Biochemist: How does a binder displace water from a site that mixes exposed strand backbone, acidic side chains and small hydrophobic patches? That is the problem posed by this chagasin domain-containing protein from Gemmatimonas, of the proteinase inhibitor I42 family.

The target is: MGGVLLASVAVMAATPWSPRAVVQVTVNARCAGPNNTEITVSPWNVRLQQGDEIEWVIAANANSNDITVTPKETSDWPFATRGPFNAAKGRPARVNGMRQNGRGTYKYNIQLVCQSGNNPPDEVLIDPDIIVD

The starting nanobody, numbered sequentially rather than by an antibody scheme, is: QVQLQESGGGLVQPGGSLRLSCAASGSIYRIPGMGWYRQTPGNQRELVATITSDGRINYADSLKGRFTISRENAENTVYLQMNSLKPEDTAIYYCKYLLRPSTNVGRSYWGQGTQVTVSS

Computed backbone of the complex, before any changes:
């Protein structure tokens, strides 16, 4: 008595276009007093496909109000708008409108500014990368 | 854990010179920036000078020509040479590093400050 085993092969439908994705960058921003100002970003090198959107999301356990994202002042940028883009807890910053020939690597800035008692605001600036394939 | 230690402050007469130093120790991946700030009582800290890892230098406009920032390769140390000192240069001087303890992290670190007093 022979069993017939029918495995359905899922055939990938290759489409000439892919849906636009929104790619997340998670930022942990901490303002916890003098010498306790920190940004953590994940991923440092965010990878996009042509037509993708990007958003920066402050981590749920971050203790900062917001961050600011900007292109480098003199560098190229893959999106139609250059910001500044502000993200806060519960309010991601999102950017769309990637230009047609956006392939490349783009350094950008993430800035955290923490208020301090008697001192001027403390700030940290880091410059991760956007990579468009 | 990163610690910054300033040294080189003190009492000096007008027209004199001092050289401040600040050394960083601890677990450090990269140091994109180093700088000096100063603060008088009742006022906010103000920029004196910054230097980036690629050697770009910025000075407060009022201090150009009298103060020189430099960095020591390989020892994570920044210096401030202060010449032609005036009584209005009296302040607590702080070093500040922008550094990355790991690949995905940026932090600021401030030194504890060193007093510079310029008096006749």
């Amino acid at each position: 008595m022979g069993g017939v085993l029918l495995a359905s092969v899922a055939v990938m439908a290759a489409t000439p276009w892919s849906p636009r994705a929104v790619v997340q960058v998670t930022v942990n921003a901490r303002c916890a007093g003098p010498n306790n100002t920190e940004i953590t970003v994940s991923p440092w090198n965010v990878r996009l496909q042509q037509g993708d959107e990007i958003e920066w999301v402050i981590a749920a356990n971050a203790n900062s109000n917001d961050i600011t994202v900007t292109p480098k002042e003199t560098s190229d940028w893959p999106f139609a708008t250059r910001g500044p883009f502000n993200a806060a807890k519960g309010r991601p910053a999102r950017v769309n409108g990637m230009r047609q020939n956006g392939r490349g690597t783009y350094k950008y800035n993430i800035q955290l500014v923490c208020q301090s008692g008697n001192n001027p605001p403390d700030e940290v600036l880091i410059d991760p990368d956007i990579i468009v394939d | 854990q990163v610690q910054l230690q300033e040294s080189g402050g003190g009492l000096v007469q007008p027209g004199g010179s001092l050289r401040l130093s600040c050394a960083a120790s601890g677990s450090i991946y990269r140091i994109p920036g180093m700088g000096w700030y100063r603060q008088t009582p009742g006022n906010q800290r103000e920029l004196v000078a910054t230097i980036t890892s690629d050697g770009r230098i910025n000075y407060a406009d009022s201090l150009k020509g009298r103060f020189t920032i430099s960095r020591e390769n390989a020892e994570n140390t920044v210096y401030l040479q202060m010449n032609s000192l005036k009584p209005e240069d009296t302040a607590i001087y702080y070093c500040k590093y922008l550094l990355r303890p790991s690949t995905n992290v940026g932090r600021s670190y401030w030194g504890q400050g060193t007093q510079v007093t310029v008096s006749s």

Structural biologist: Its CDR3 loop pairs with a target strand, backbone to backbone, from T37 to V41. Every structure and binding outcome here is computed, not measured. Replacements are always in the binder, and each design builds on the best so far.

Biochemist: Take R100T with N104R, in CDR3. R100 rests against target W44, and N104 pairs with the target backbone at V41. How does this design stack up against the start?

Structural biologist: Far behind in predicted binding, with no reliable docking. Threonine may be too short to cover the tryptophan, or arginine may disturb the loop; the effects cannot be separated.

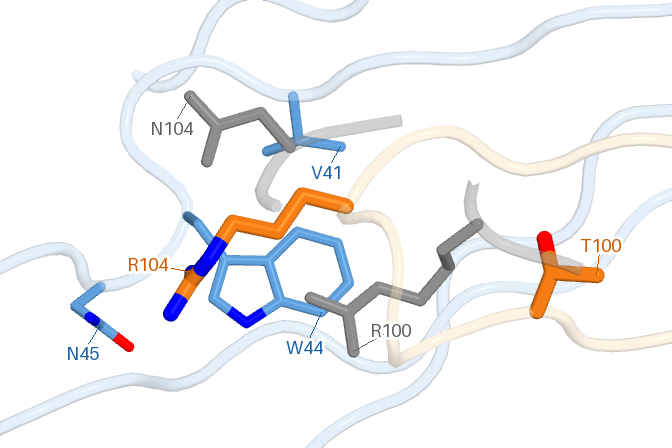
R100T and N104R near target V41, W44 and N45, with old side chains gray, new ones orange and target residues blue. Dashes in these pictures mark polar contacts in a single prediction; a bond that most other predictions lack is treated as absent in the text.

Biochemist: What's the binding outcome of N104M alone, at that V41 pairing?

Structural biologist: A large predicted reduction, and no dependable complex. Methionine has the same backbone groups, so perhaps asparagine's small polar side chain helps shape the loop.

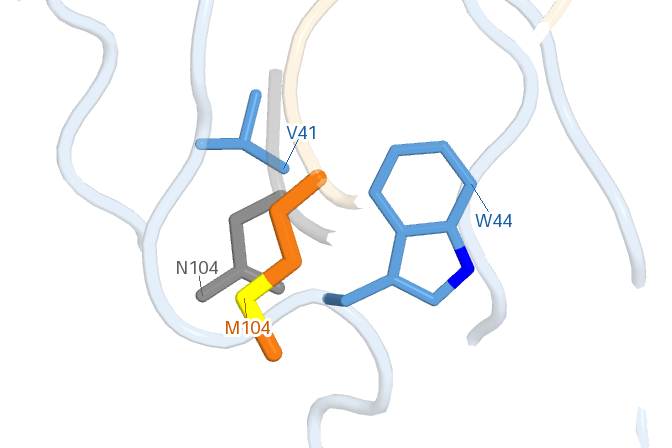
N104M beside target V41 and W44.

Biochemist: Does N104W, an aromatic ring opposite V41, give better affinity?

Structural biologist: No, far poorer predicted affinity, with the binder's position uncertain. Extra hydrophobic surface apparently cannot substitute for the compact amide.

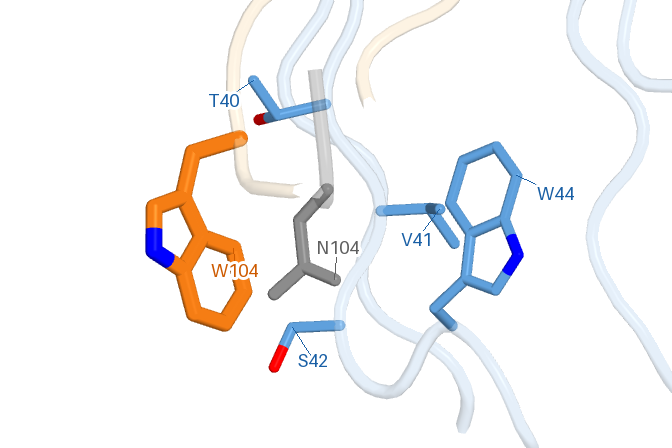
N104W near target T40, V41, S42 and W44.

Biochemist: G106 hydrogen-bonds through its backbone to target I39. I claim G106N binds about as well as the start. True or false?

Structural biologist: False; it is predicted to bind much worse, with no convincing arrangement. A side chain here may crowd the paired strands or restrict a backbone that glycine leaves flexible.

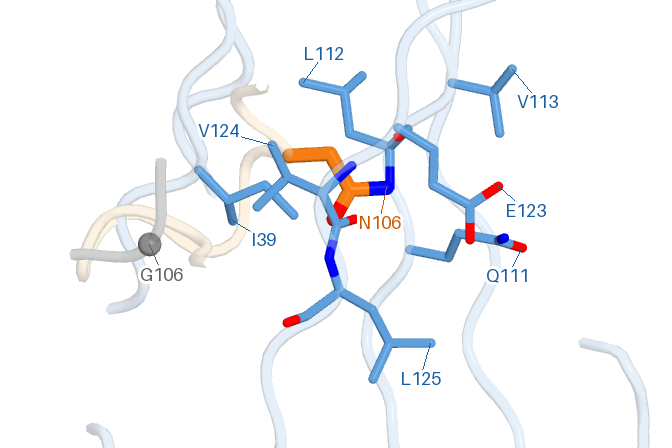
G106N overlaid on the earlier pose, near target I39, E123 and V124.

Biochemist: S108 pairs with target T37 and hydrogen-bonds to target D122, while Y109 only grazes target N35. How does S108D with Y109D affect recognition?

Structural biologist: Predicted recognition suffers badly, and no trustworthy complex emerges. Added negative charge near D122 is a plausible cause, though neither replacement can be singled out.

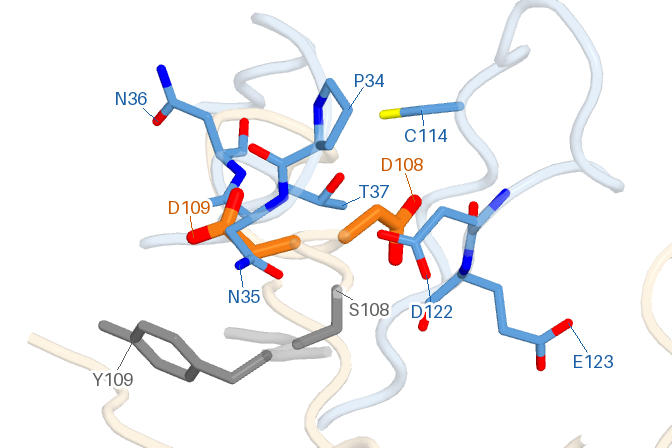
S108D and Y109D overlaid on the earlier pose, near target N35, T37 and D122.

Biochemist: K96 forms a salt bridge with target D122 and bonds to the E123 backbone. R107 bonds to the target's N35 backbone and lies against E38, pairing with its charge. Where does K96R with R107S stand?

Structural biologist: Far behind the start in the prediction, without a settled placement. Arginine preserves the charge at 96, whereas serine gives up both charge and reach at 107. I suspect the latter, but they change together.

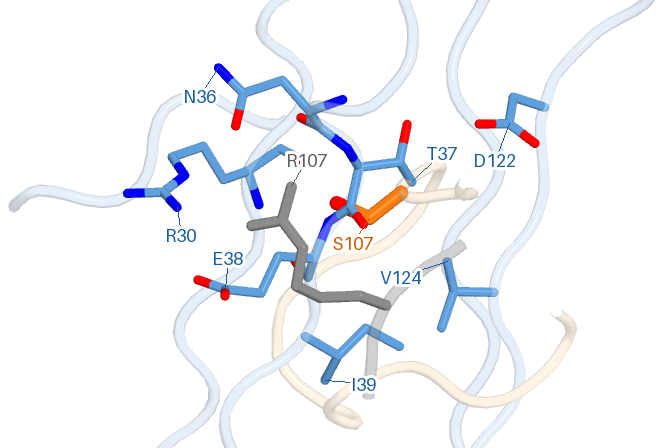
R107S overlaid on the earlier pose, near target N36, T37 and E38.

Biochemist: What's the outcome of G106R, opposite target I39?

Structural biologist: A steep reduction in computed binding, with docking unresolved. The acidic neighborhood might welcome arginine's charge, but its bulk probably interferes with strand pairing.

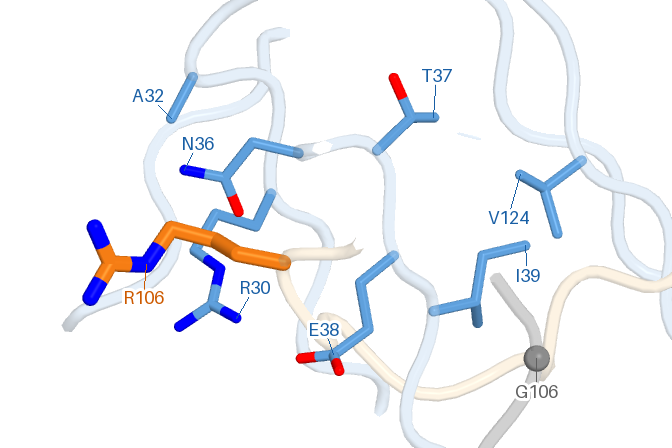
G106R overlaid on the earlier pose, near target T37, E38 and I39.

Biochemist: Does K96A with R100K improve affinity? The original residues meet target D122 and E123, and W44, respectively.

Structural biologist: No, predicted affinity is much poorer, and no credible complex forms. Alanine cannot make the salt bridge, and lysine lacks arginine's flat group for lying against tryptophan. Either could matter.

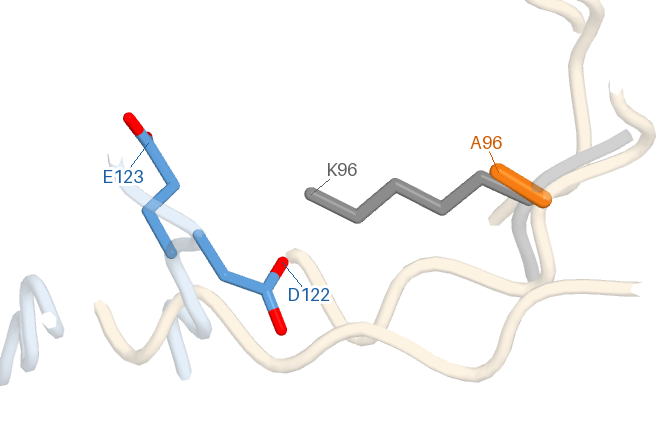
K96A overlaid on the earlier pose, beside target D122 and E123.

Biochemist: Suppose G106P, at the I39 backbone pairing, leaves binding about equal. True?

Structural biologist: False; modelled binding is far worse and the orientation uncertain. Proline has no backbone NH to donate and a rigid ring, both likely obstacles to pairing strands.

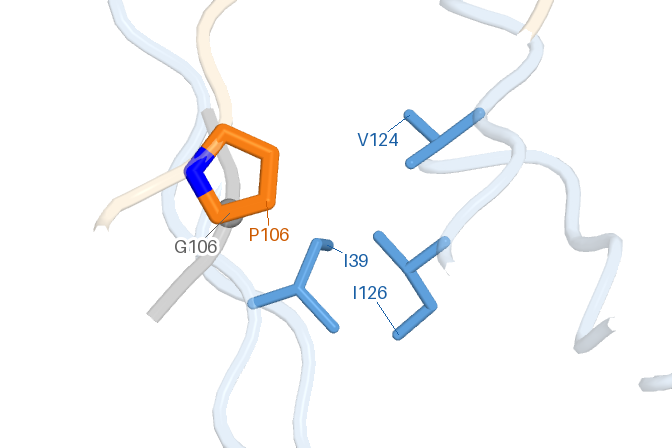
G106P near target I39, V124 and I126.

Biochemist: Help me understand K96G with T103H. K96 holds target D122 and E123, and T103 just brushes target W44.

Structural biologist: Recognition is predicted to suffer greatly, leaving no clear docking. Glycine removes the salt bridge and may loosen the base of CDR3, though histidine's share is unknown.

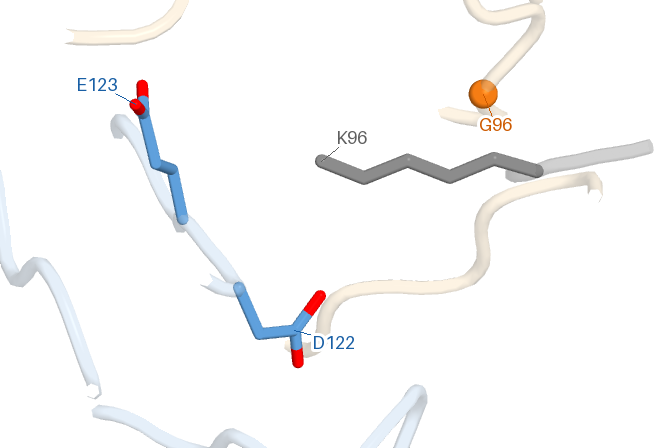
K96G beside target D122 and E123.

Biochemist: How does S108M compare, replacing the serine that bonds to target T37 and D122?

Structural biologist: It falls far behind in predicted binding, with no well-defined complex. Methionine lacks the hydroxyl that serves D122, which probably contributes.

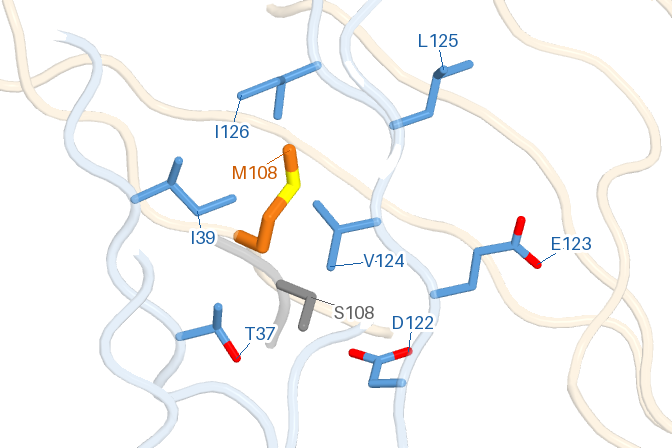
S108M near target T37, D122 and V124.

Biochemist: And the outcome of S108Y, at the same T37 and D122 contacts?

Structural biologist: A large predicted reduction, with no reliable placement. Tyrosine has a hydroxyl, but on a long ring that presumably cannot put it where serine does.

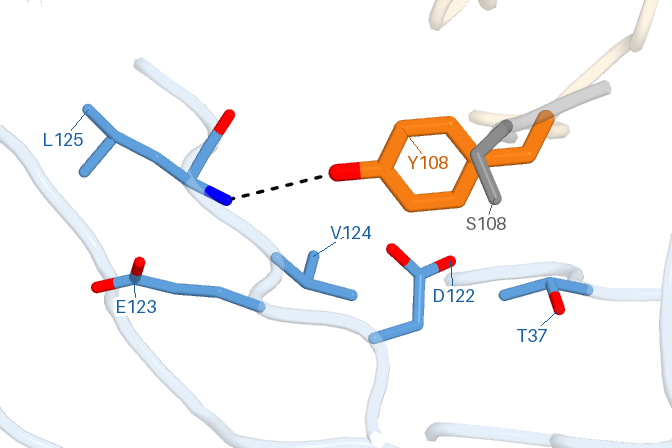
S108Y near target T37, D122 and V124.

Biochemist: Does G106D, facing target I39, give better affinity?

Structural biologist: No, much poorer predicted affinity, and the binding mode is unresolved. Aspartate brings a side chain and negative charge toward an acidic surface, and both may be unwelcome.

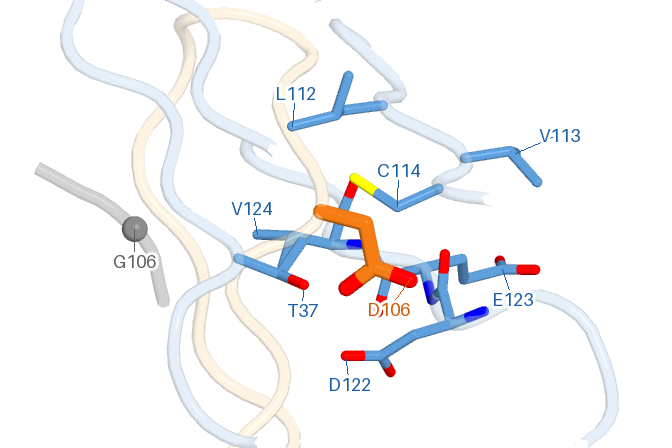
G106D overlaid on the earlier pose, near target T37, D122 and V124.

Biochemist: My claim is that G106Y, at that I39 pairing, matches the start. True or false?

Structural biologist: False; it is computed to bind far worse, without a believable complex. With such varied chemistries faring alike, limited space or backbone geometry seems the likeliest explanation.

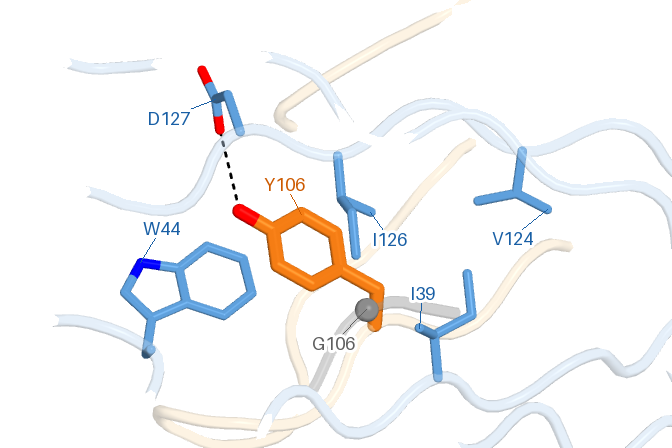
G106Y near target I39, W44, V124 and I126.

Biochemist: T52, in CDR2, has no persistent contact with the target. What does T52K do to recognition?

Structural biologist: Predicted recognition improves, so T52K is kept in the best design so far. Lysine makes no lasting contact either, so contacts don't explain the gain. Long-range attraction to the acidic site is only a possibility.

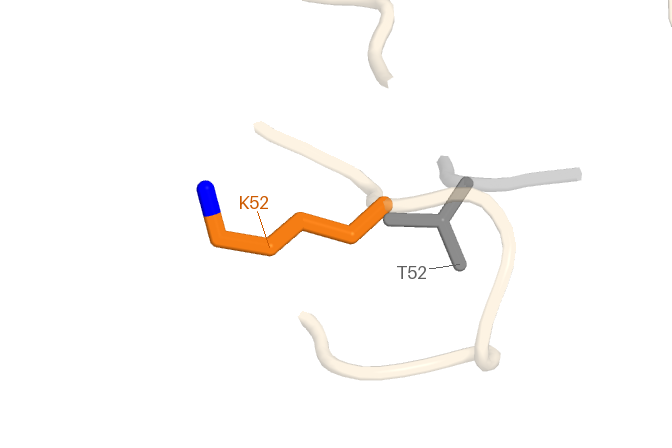
T52K, with no target residue close enough to draw.

Biochemist: Back in CDR3, V105 sits against target E38 and T40. How does V105F stack up against the T52K design?

Structural biologist: Far behind, by prediction, with no dependable docking. Valine's short branched side chain favors strands and probably fits between those neighbors better than a ring.

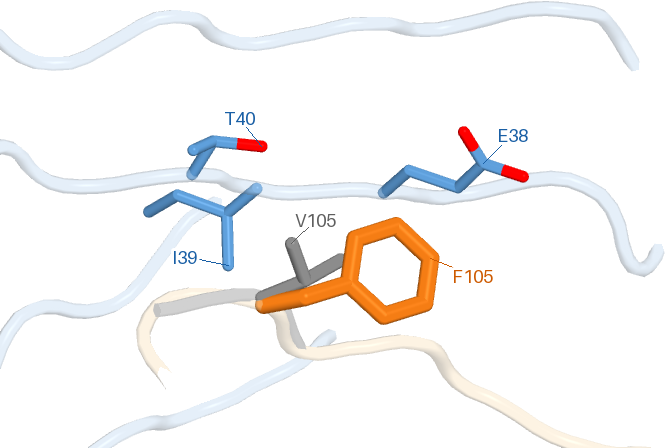
V105F beside target E38, I39 and T40.

Biochemist: What's the outcome of K96R with T103M on the T52K design? K96 bonds to target D122 and E123; T103 hardly reaches target W44.

Structural biologist: A predicted improvement, and both join T52K in the best design so far. R96 keeps the salt bridge and backbone bond, M103 now packs against W44, and binder R107 gains a hydrogen bond to target N36. Methionine's flexible hydrophobic chain suits an indole ring and may explain the gain, though neither replacement is isolated. Arginine is evidently tolerated at 96 here, strengthening my earlier suspicion of R107S.

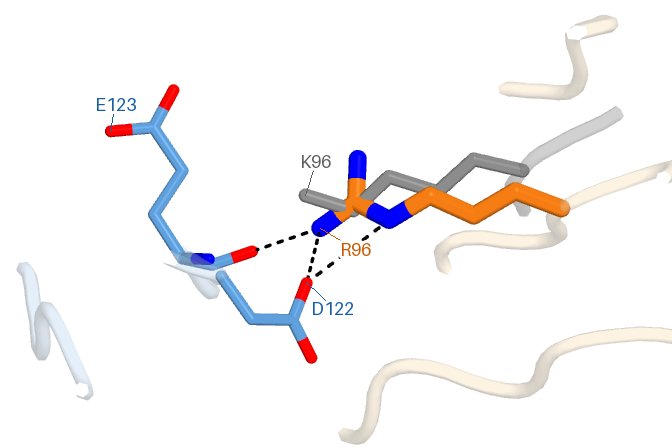
K96R beside target D122 and E123.

Biochemist: Does G106T with S108L give better affinity than that design? G106 pairs with target I39, and S108 bonds to target T37 and D122.

Structural biologist: No, poorer predicted affinity, so neither is kept. Both backbone pairings survive, with T106 against target I126 and L108 against target T37, D122 and V124. Side chains can therefore fit here, at least on this background. But serine's bond to D122 is gone. Binder N104 gains packing on target V41 while losing a hydrogen bond to its backbone, and binder Q39 loses its bond to target N119. The added packing apparently fails to repay the lost polar contacts.

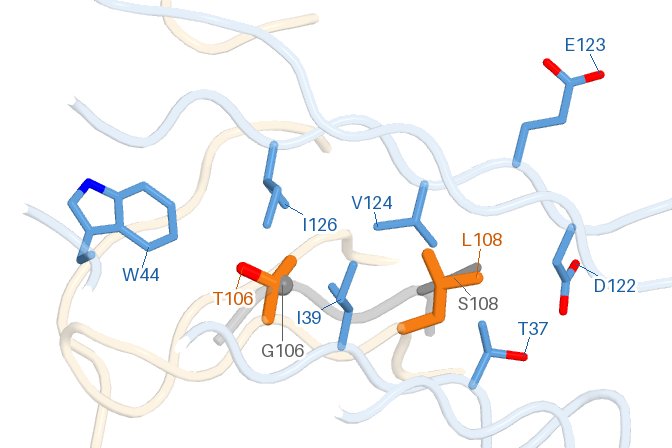
G106T and S108L near target T37, I39, D122, V124 and I126.

Biochemist: Which design is best overall?

Structural biologist: The one carrying T52K, K96R and T103M. It is predicted to bind far better than the start, with moderate confidence in its interface.

Its sequence is: QVQLQESGGGLVQPGGSLRLSCAASGSIYRIPGMGWYRQTPGNQRELVATIKSDGRINYADSLKGRFTISRENAENTVYLQMNSLKPEDTAIYYCRYLLRPSMNVGRSYWGQGTQVTVSS

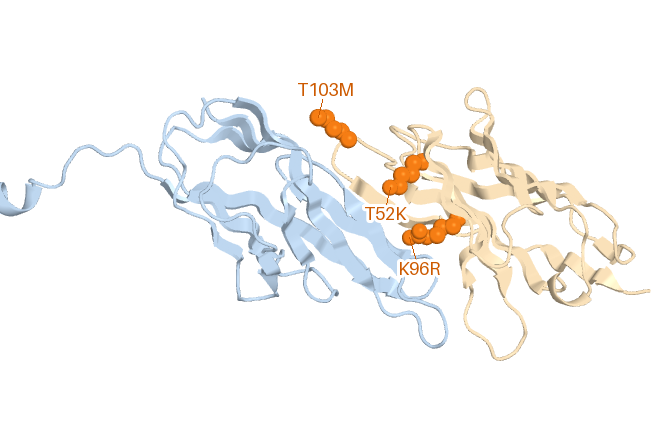
The final complex, with the target pale blue, the binder pale orange and the changed side chains as orange spheres.

Biochemist: So what does this target want from a binder?

Structural biologist: The predictions favor a CDR3 strand pairing with target V41, I39 and T37 through binder N104, G106 and S108, all best left small. Between them, compact V105 and long R107 lie against target E38. Target D122 favors a positive residue at binder 96 and hydrogen bonds from S108 and framework W110. Target W44 is covered by binder R100 and hydrophobic M103, and target V124 by binder L98. Framework Q39, Q44 and R45 meet the target loop from N118 to P120, and lysine is favored at binder 52 for reasons that remain unclear.

The predictions argue against bulk at binder 104, 105, 106 and 108, and against proline or acidic residues in the paired strand. Less certainly, since those replacements come in pairs, they discourage removing positive charge from 96, 100 or 107.